# Fitting a minibinder to the loops of a methionine sulfoxide reductase

How does a small helical protein grip a surface made mostly of loops? This site on a peptide-methionine (R)-S-oxide reductase from Actinomycetes mixed greasy side chains with charged ones and with backbone groups that needed hydrogen-bond partners. A binder had to cover the nonpolar parts without stranding the polar ones. All structures and binding outcomes here were predicted by computer, and none was measured.

Target sequence: MTDFNLIADAEWRKRLSPEEYHVLRQGGTEPPGIGKYTNTTTEGVYSCRACGTELFRSTEKFESHCGWPSFFSPADSGKVIERQDTSLGMVRTEVLCANCGSHLGHVFAGEGYDTPTDLRYCINSICLDLDERPLE

Starting binder, 68 residues: MSEEKRRRIAELAVEHPPEQLGVYEVVRQHGITPEELIEIVREYVPPEQRERNLSTVRAYIERMRRKQ

Predicted structure:
Amino acid sequence: MTDFNLIADAEWRKRLSPEEYHVLRQGGTEPPGIGKYTNTTTEGVYSCRACGTELFRSTEKFESHCGWPSFFSPADSGKVIERQDTSLGMVRTEVLCANCGSHLGHVFAGEGYDTPTDLRYCINSICLDLDERPLE
Amino acid sequence: MSEEKRRRIAELAVEHPPEQLGVYEVVRQHGITPEELIEIVREYVPPEQRERNLSTVRAYIERMRRKQ
Repeated sequence: MTDFNLIADAEWRKRLSPEEYHVLRQGGTEPPGIGKYTNTTTEGVYSCRACGTELFRSTEKFESHCGWPSFFSPADSGKVIERQDTSLGMVRTEVLCANCGSHLGHVFAGEGYDTPTDLRYCINSICLDLDERPLE
Repeated sequence: MSEEKRRRIAELAVEHPPEQLGVYEVVRQHGITPEELIEIVREYVPPEQRERNLSTVRAYIERMRRKQ
């Protein structure tokens, strides 16, 4: 397993397109509604675009009408790190890839969705690669 | 609620889509109701942005009512 925490920022800039780098490494957000996975219903596994680790599965994806792909749970709780984000003058919970530390998006609780967790992992499509396949 | 607090909430709503802030977190952290948030959006958010903000808050209200 590559230790992605040791990869220098200059190497990330080579590995990623400017748009990918802006989101994954600098914490940007893609515009709502334009992401390639926002409305996807295809069965499969969503992996981190930066490092390739599995993050989410289609079985946890749901329609939130929010303009970004939404998941009510990660594939495994150890796949993401959640940390406090006060950058907008209020408290949000940032979601990071646990394997490489890349920014993925934010998670919101208590919004009233009819899902097992009532959590909305609001994830930038550009941070994900979908591997289409039947799930067990 | 004070006018200064209303303006701070309005600034967030103008600058960020509510899906990026989280409707529940905005109402909880600022000690307001979703209905008060609708009034702030109607008053302060420019018409060209307003409808998406209102739609998001209304959908939240509807979801919470259905869970009750």

Each mutant was compared with its parent, the best design up to that point. Replacements are always in the binder, and the residues they contact are the target's.

## The M90 and G112 loops

The first mutant was Q29->L + R63->V. Q29, on helix 2, lay against M90 and V91 and hydrogen-bonded to the V91 backbone. R63, on helix 4, bonded to the E111 backbone and covered G112 and Y113. The predicted effect was strongly negative, and no reliable bound arrangement emerged. Neither new side chain can hydrogen-bond, which probably mattered.

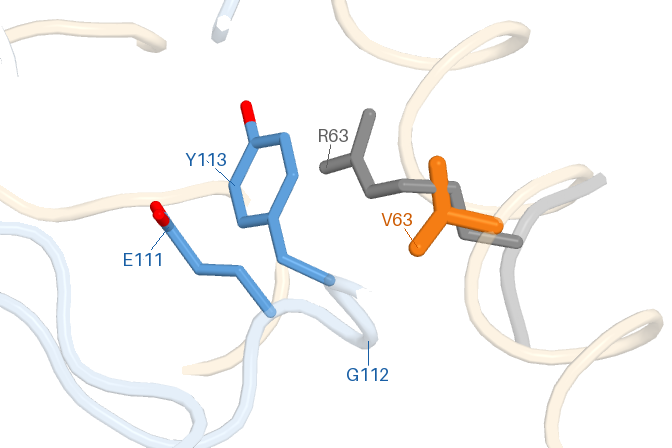
R63->V overlaid on the parent's pose, with the old side chain gray, the new one orange, and target E111, G112 and Y113 blue. Here and below, any dashes link polar atoms that lie close in one sampled model; some don't hold up in repeat predictions, and the text doesn't count them.

In L12->Q + V26->K, the original leucine on helix 1 grazed L88 and M90, and the valine rested on M90. This mutant was predicted to bind far worse and could not be placed with confidence. Polar groups probably suited that greasy patch poorly.

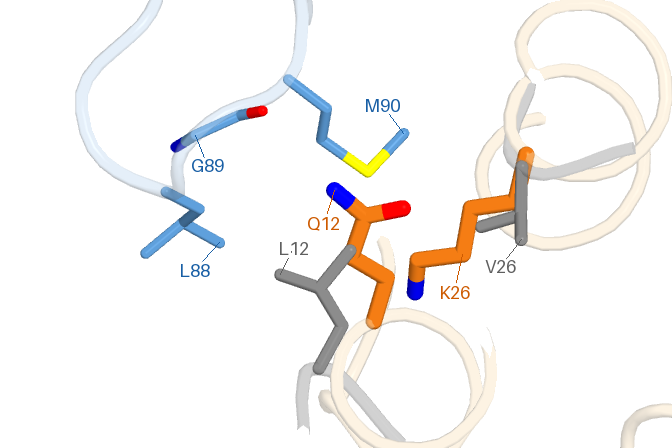
L12->Q + V26->K overlaid on the parent's pose, near target L88, G89 and M90.

L12->R + Q29->N revisited the leucine at the edge of L88 and M90 and the glutamine bonded to V91. It was expected to be a much weaker binder, with no dependable pose. Asparagine keeps the amide but may have fallen short of V91, or the charge beside L88 may have been responsible.

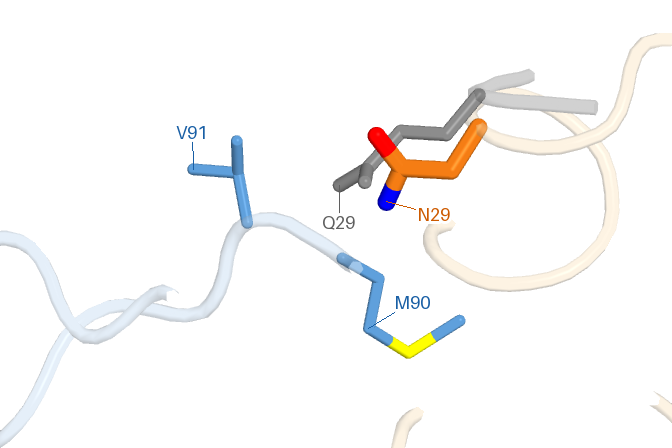
Q29->N beside target M90 and V91.

Next came Q20->K + Q29->V. Q20, in the loop after helix 1, hydrogen-bonded to T29 and, through its own backbone, to R92, while Q29 held the V91 backbone. The pair was predicted to be very damaging, and the binding mode became uncertain. Valine could not keep the V91 bond, and lysine may have been repelled by R92.

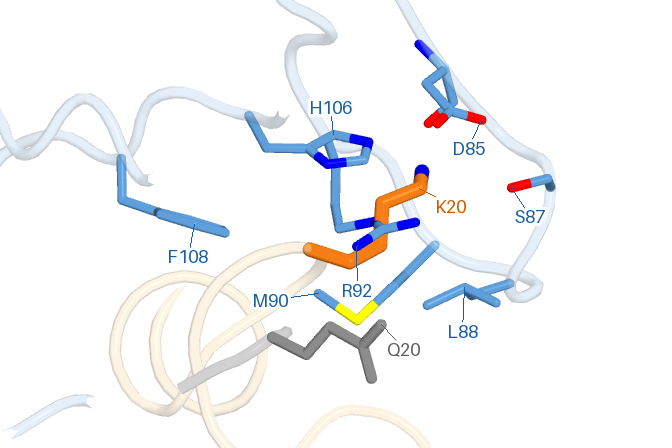
Q20->K overlaid on the parent's pose, among target residues including L88, R92, H106 and F108.

## The A109 to Y113 stretch and the facing binder loop

Y24->R + M64->K changed two residues at the margin of the interface: Y24 skimmed A109 and G110, and M64 skimmed G110, E111 and G112. The predicted effect was strongly positive, and this mutant became the parent. R24 bonded to the A109 backbone and lay on G110, K64 bonded to the G110 backbone, and the binder's P17 picked up P32. Long hydrogen-bond donors plausibly suited the exposed carbonyls, although the individual contributions were not separated.

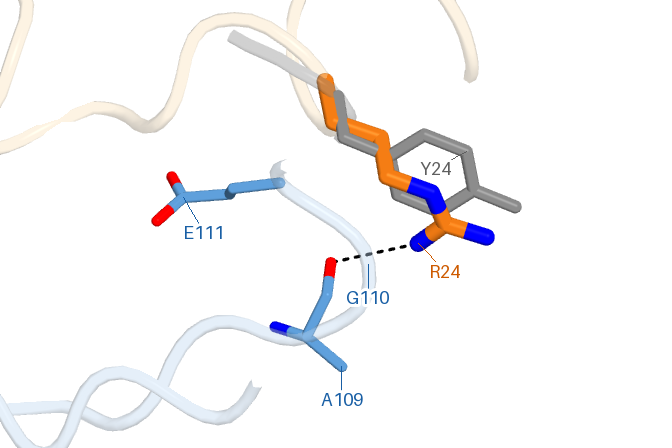
Y24->R beside target A109, G110 and E111.

In G22->M + K67->Y, the loop glycine made only faint contact with F108, E111 and R120, and the lysine lay on G112. These replacements were predicted to diminish binding sharply, leaving no trustworthy pose. There may have been no room for a side chain at 22, or tyrosine may have fitted poorly at 67.

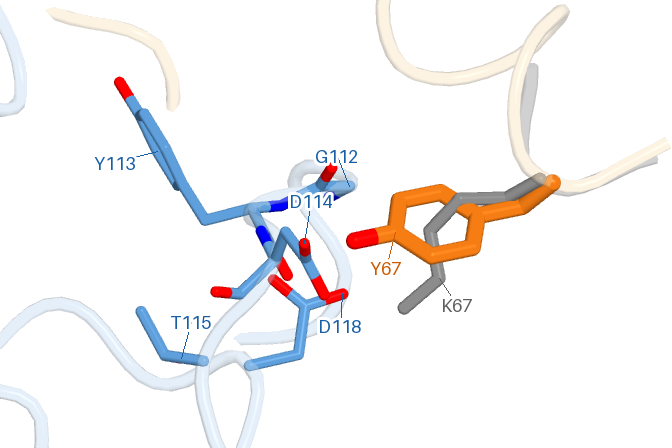
K67->Y overlaid on the parent's pose, near target G112, Y113, D114 and D118.

R6->K + P18->L involved a helix 1 residue and a loop residue, neither in steady contact with the target. The mutant was predicted to bind better and was carried forward. The new residues made no steady contact either, and the binder's P17 lost P32, so the contacts did not explain the gain.

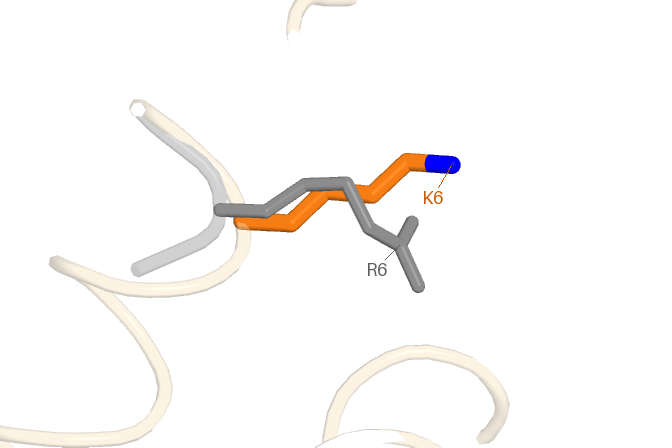
R6->K, with no target residue close enough to be drawn.

L21->E + K64->R replaced a leucine lying on L88 and M90 and the lysine bonded to G110. A far weaker binder was expected, and its placement was unresolved. Burying a carboxylate against nonpolar side chains seemed the likelier cost, since arginine can still donate hydrogen bonds.

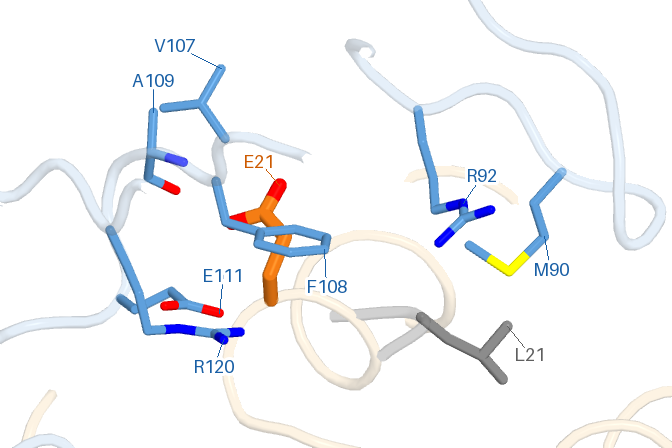
L21->E overlaid on the parent's pose, near target residues including M90, R92 and F108.

For E19->S + K67->M, the glutamate touched C66 and bonded to R120 through its own backbone, while the lysine covered G112 and bonded to the Y113 backbone. The predicted effect was severely negative, with no convincing complex. Serine offers less surface and methionine lacks the amino group, so either could have contributed.

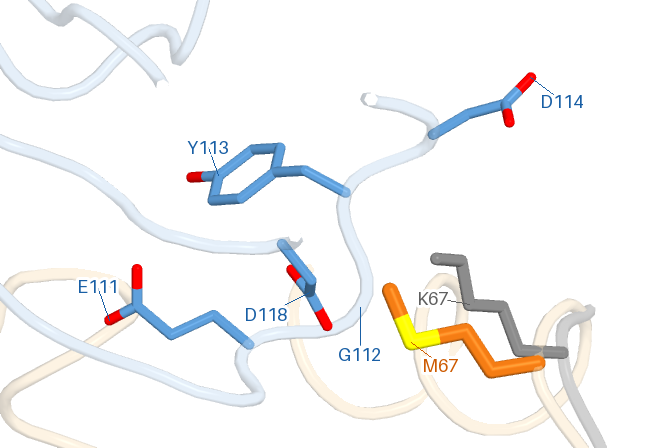
K67->M overlaid on the parent's pose, near target G112, Y113, D114 and D118.

G22->I + Y60->F altered the glycine near F108, E111 and R120 and a helix 4 tyrosine resting against E111. It was predicted to bind much worse and found no well-defined position. A second bulky residue at 22 pointed toward crowding or loop strain, though the missing tyrosine hydroxyl could also have mattered.

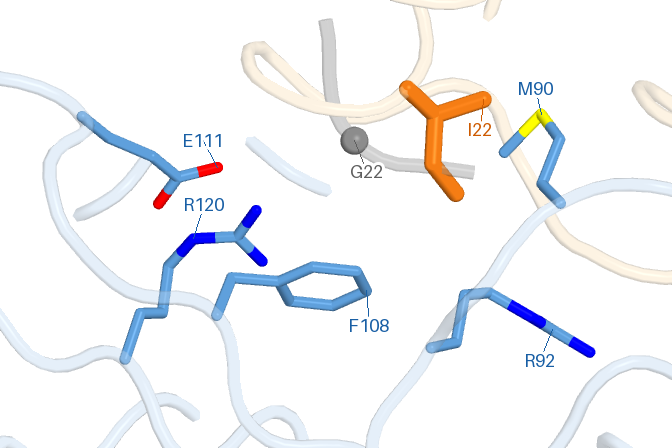
G22->I among target M90, R92, F108, E111 and R120.

## The W68 and R92 surface and helix 2

In Q20->P + H30->A, the glutamine bonded to T29, touched W68 and made its backbone bond to R92, while the histidine leaned on M90. The combination was predicted to be highly damaging. P20 kept the W68 and R92 contacts but lost T29, and A30 made no steady contact. Proline may have strained the loop, and alanine may have left too little bulk at 30.

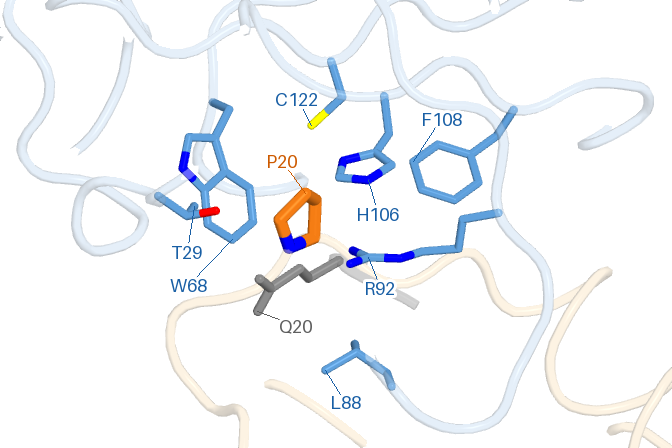
Q20->P among target residues including T29, W68 and R92.

R24->I + R63->L exchanged the arginines bonded to the A109 and E111 backbones. This was predicted to diminish binding greatly. I24 lay on G110 and E111, and L63 still covered G112 and Y113, but both hydrogen bonds were gone. The binder's K67 traded its Y113 bond for a salt bridge with D118, and its E25 reached F108. Nonpolar contact apparently could not make up for the lost backbone bonds.

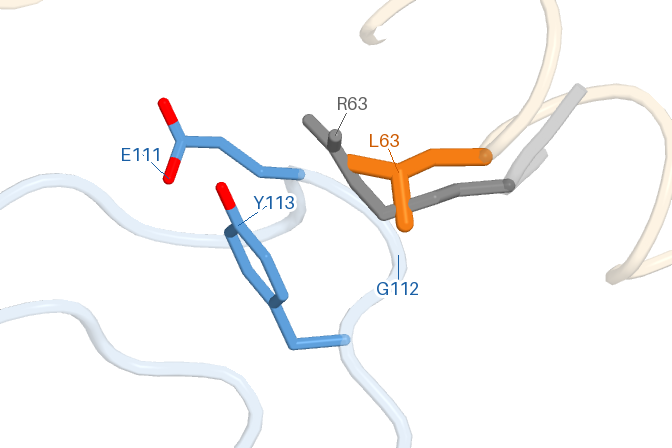
R63->L beside target E111, G112 and Y113.

R24->Y + V26->I restored tyrosine in place of the arginine at A109 and G110 and enlarged the valine on M90. The pair was predicted to be tolerated, with essentially no change, so the parent stayed. Y24 touched G110 without bonding to A109, and I26 kept M90. The binder's L12 and H30 lost M90, and its Q20 lost the T29 bond. The A109 bond therefore looked dispensable, hinting that K64 had supplied much of the earlier gain, unless I26 compensated here.

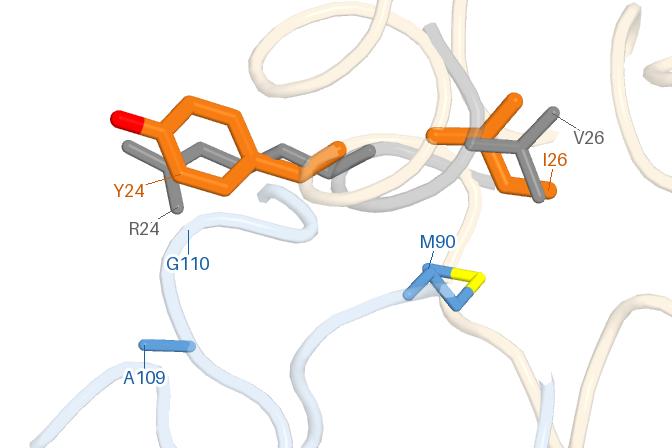
R24->Y + V26->I near target M90, A109 and G110.

With E19->W + R24->N, the residues replaced were the glutamate at C66 and R120 and the arginine at A109 and G110. The mutant was expected to be a far weaker binder. Yet W19 kept both contacts and N24 still bonded to A109, with only its G110 contact and the bond from the binder's Q20 to T29 missing. These small changes did not readily explain the drop, though losing the charge at 19 was one possibility.

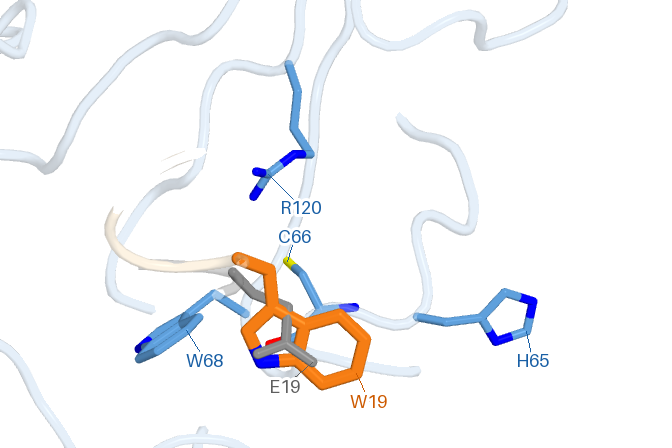
E19->W near target H65, C66, W68 and R120.

A13->I + H30->F changed a helix 1 alanine with no steady target contact and the histidine on M90. It was predicted to boost binding and became the parent. I13 also made no steady contact, and F30 only brushed M90. The binder's L12 shifted from M90 to L88, and its Q20 lost the T29 bond. Better packing within the binder was conceivable, but the interface offered no clear explanation.

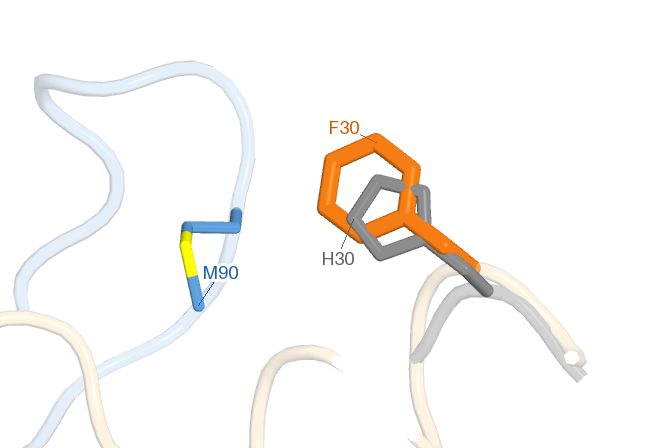
H30->F beside target M90.

In Q20->F + V26->E, the glutamine lay against T29 and W68 and kept its backbone bond to R92, while the valine sat on M90. The predicted effect was negative. F20 retained those contacts and also touched L88, H106 and more of R92, and E26 stayed on M90. The binder's P17 regained P32, but its R52 lost P32, and its E19 lost W68 and a bond to the G67 backbone. The ring may have displaced its neighbor, or the charge may have suited M90 poorly.

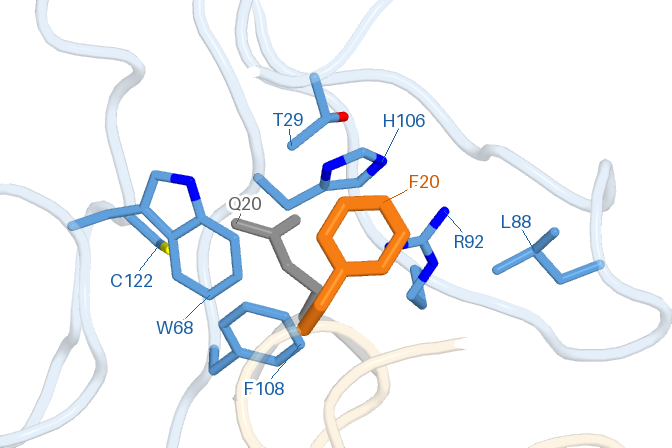
Q20->F among target residues including T29, W68, L88, R92 and H106.

H16->Y + E19->R replaced a histidine on L88 and the glutamate that touched C66 and W68 and bonded to G67 and R120. Much worse binding was predicted. Y16 kept L88, and R19 touched P32, C66 and W68 but made neither hydrogen bond. The binder's P17, Q20 and R52 lost W68, T29 and P32, respectively. Reversing the charge near the target's R120 may have unseated the loop.

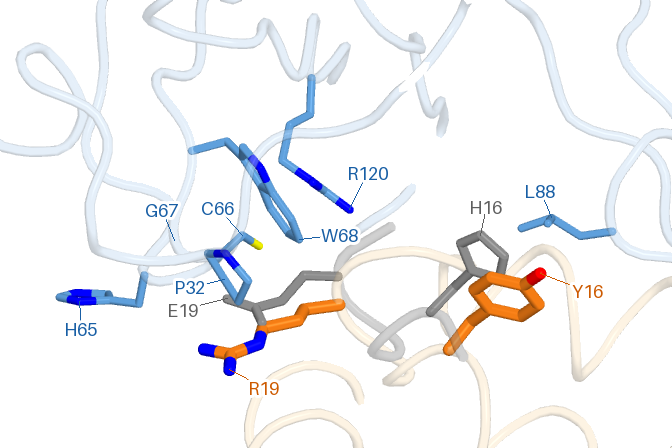
H16->Y + E19->R near target residues including C66, G67, W68, L88 and R120.

L21->Q + R24->G removed the leucine on M90 and the arginine on G110. It was predicted to be severely damaging. Q21 only skimmed M90, R92 and F108, and G24 scarcely reached A109, G110 and E111. The binder's L12 regained M90, but its H16 lost L88, P17 lost W68 and E19 lost the G67 bond. Reduced nonpolar cover and a helix loosened by glycine were both plausible causes.

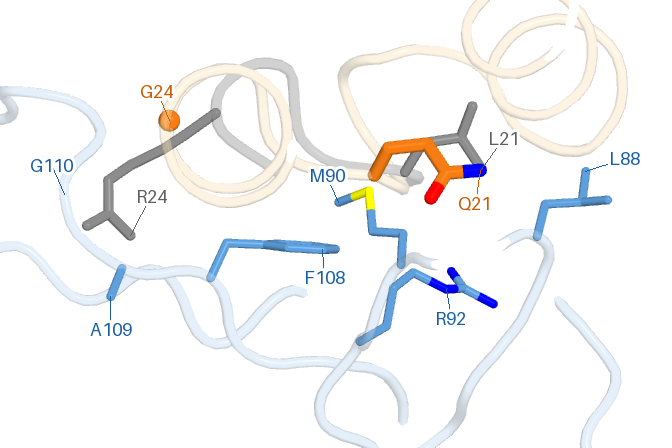
L21->Q + R24->G near target residues including M90, R92, F108 and G110.

## What this target wants

The best design carried R6->K + A13->I + P18->L + Y24->R + H30->F + M64->K. It had a confidently modelled interface and was predicted to bind far better than the starting design.

Final binder: MSEEKKRRIAELIVEHPLEQLGVREVVRQFGITPEELIEIVREYVPPEQRERNLSTVRAYIERKRRKQ

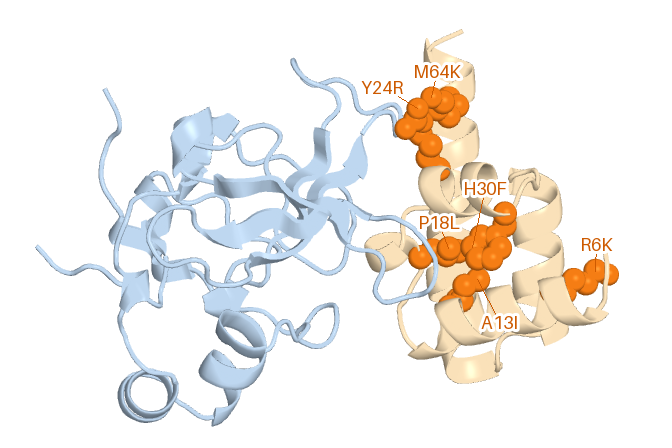
The final complex, with the target pale blue, the binder pale orange and the changed side chains as orange spheres.

Because replacements came in pairs, single-position preferences remain inferences. Against the target's L88 and M90, the predictions favored nonpolar residues: binder L12, L21 and valine or isoleucine at 26. Beside them, they favored Q29, whose amide reached the V91 backbone.

Along the target's G110 to Y113, they favored long donors to the backbone, namely binder R63, K64 and K67, with Y60 against E111. Position 24 accepted arginine or tyrosine.

Around the target's W68, R92 and R120, they favored keeping binder H16, P17, E19, Q20 and G22, a loop that bonded partly through its own backbone. The predictions argued against adding bulk at 22, losing the acid at 19, putting charged or polar groups at 12, 21 or 26, and trading the donors at 29, 63 or 67 for hydrophobic side chains.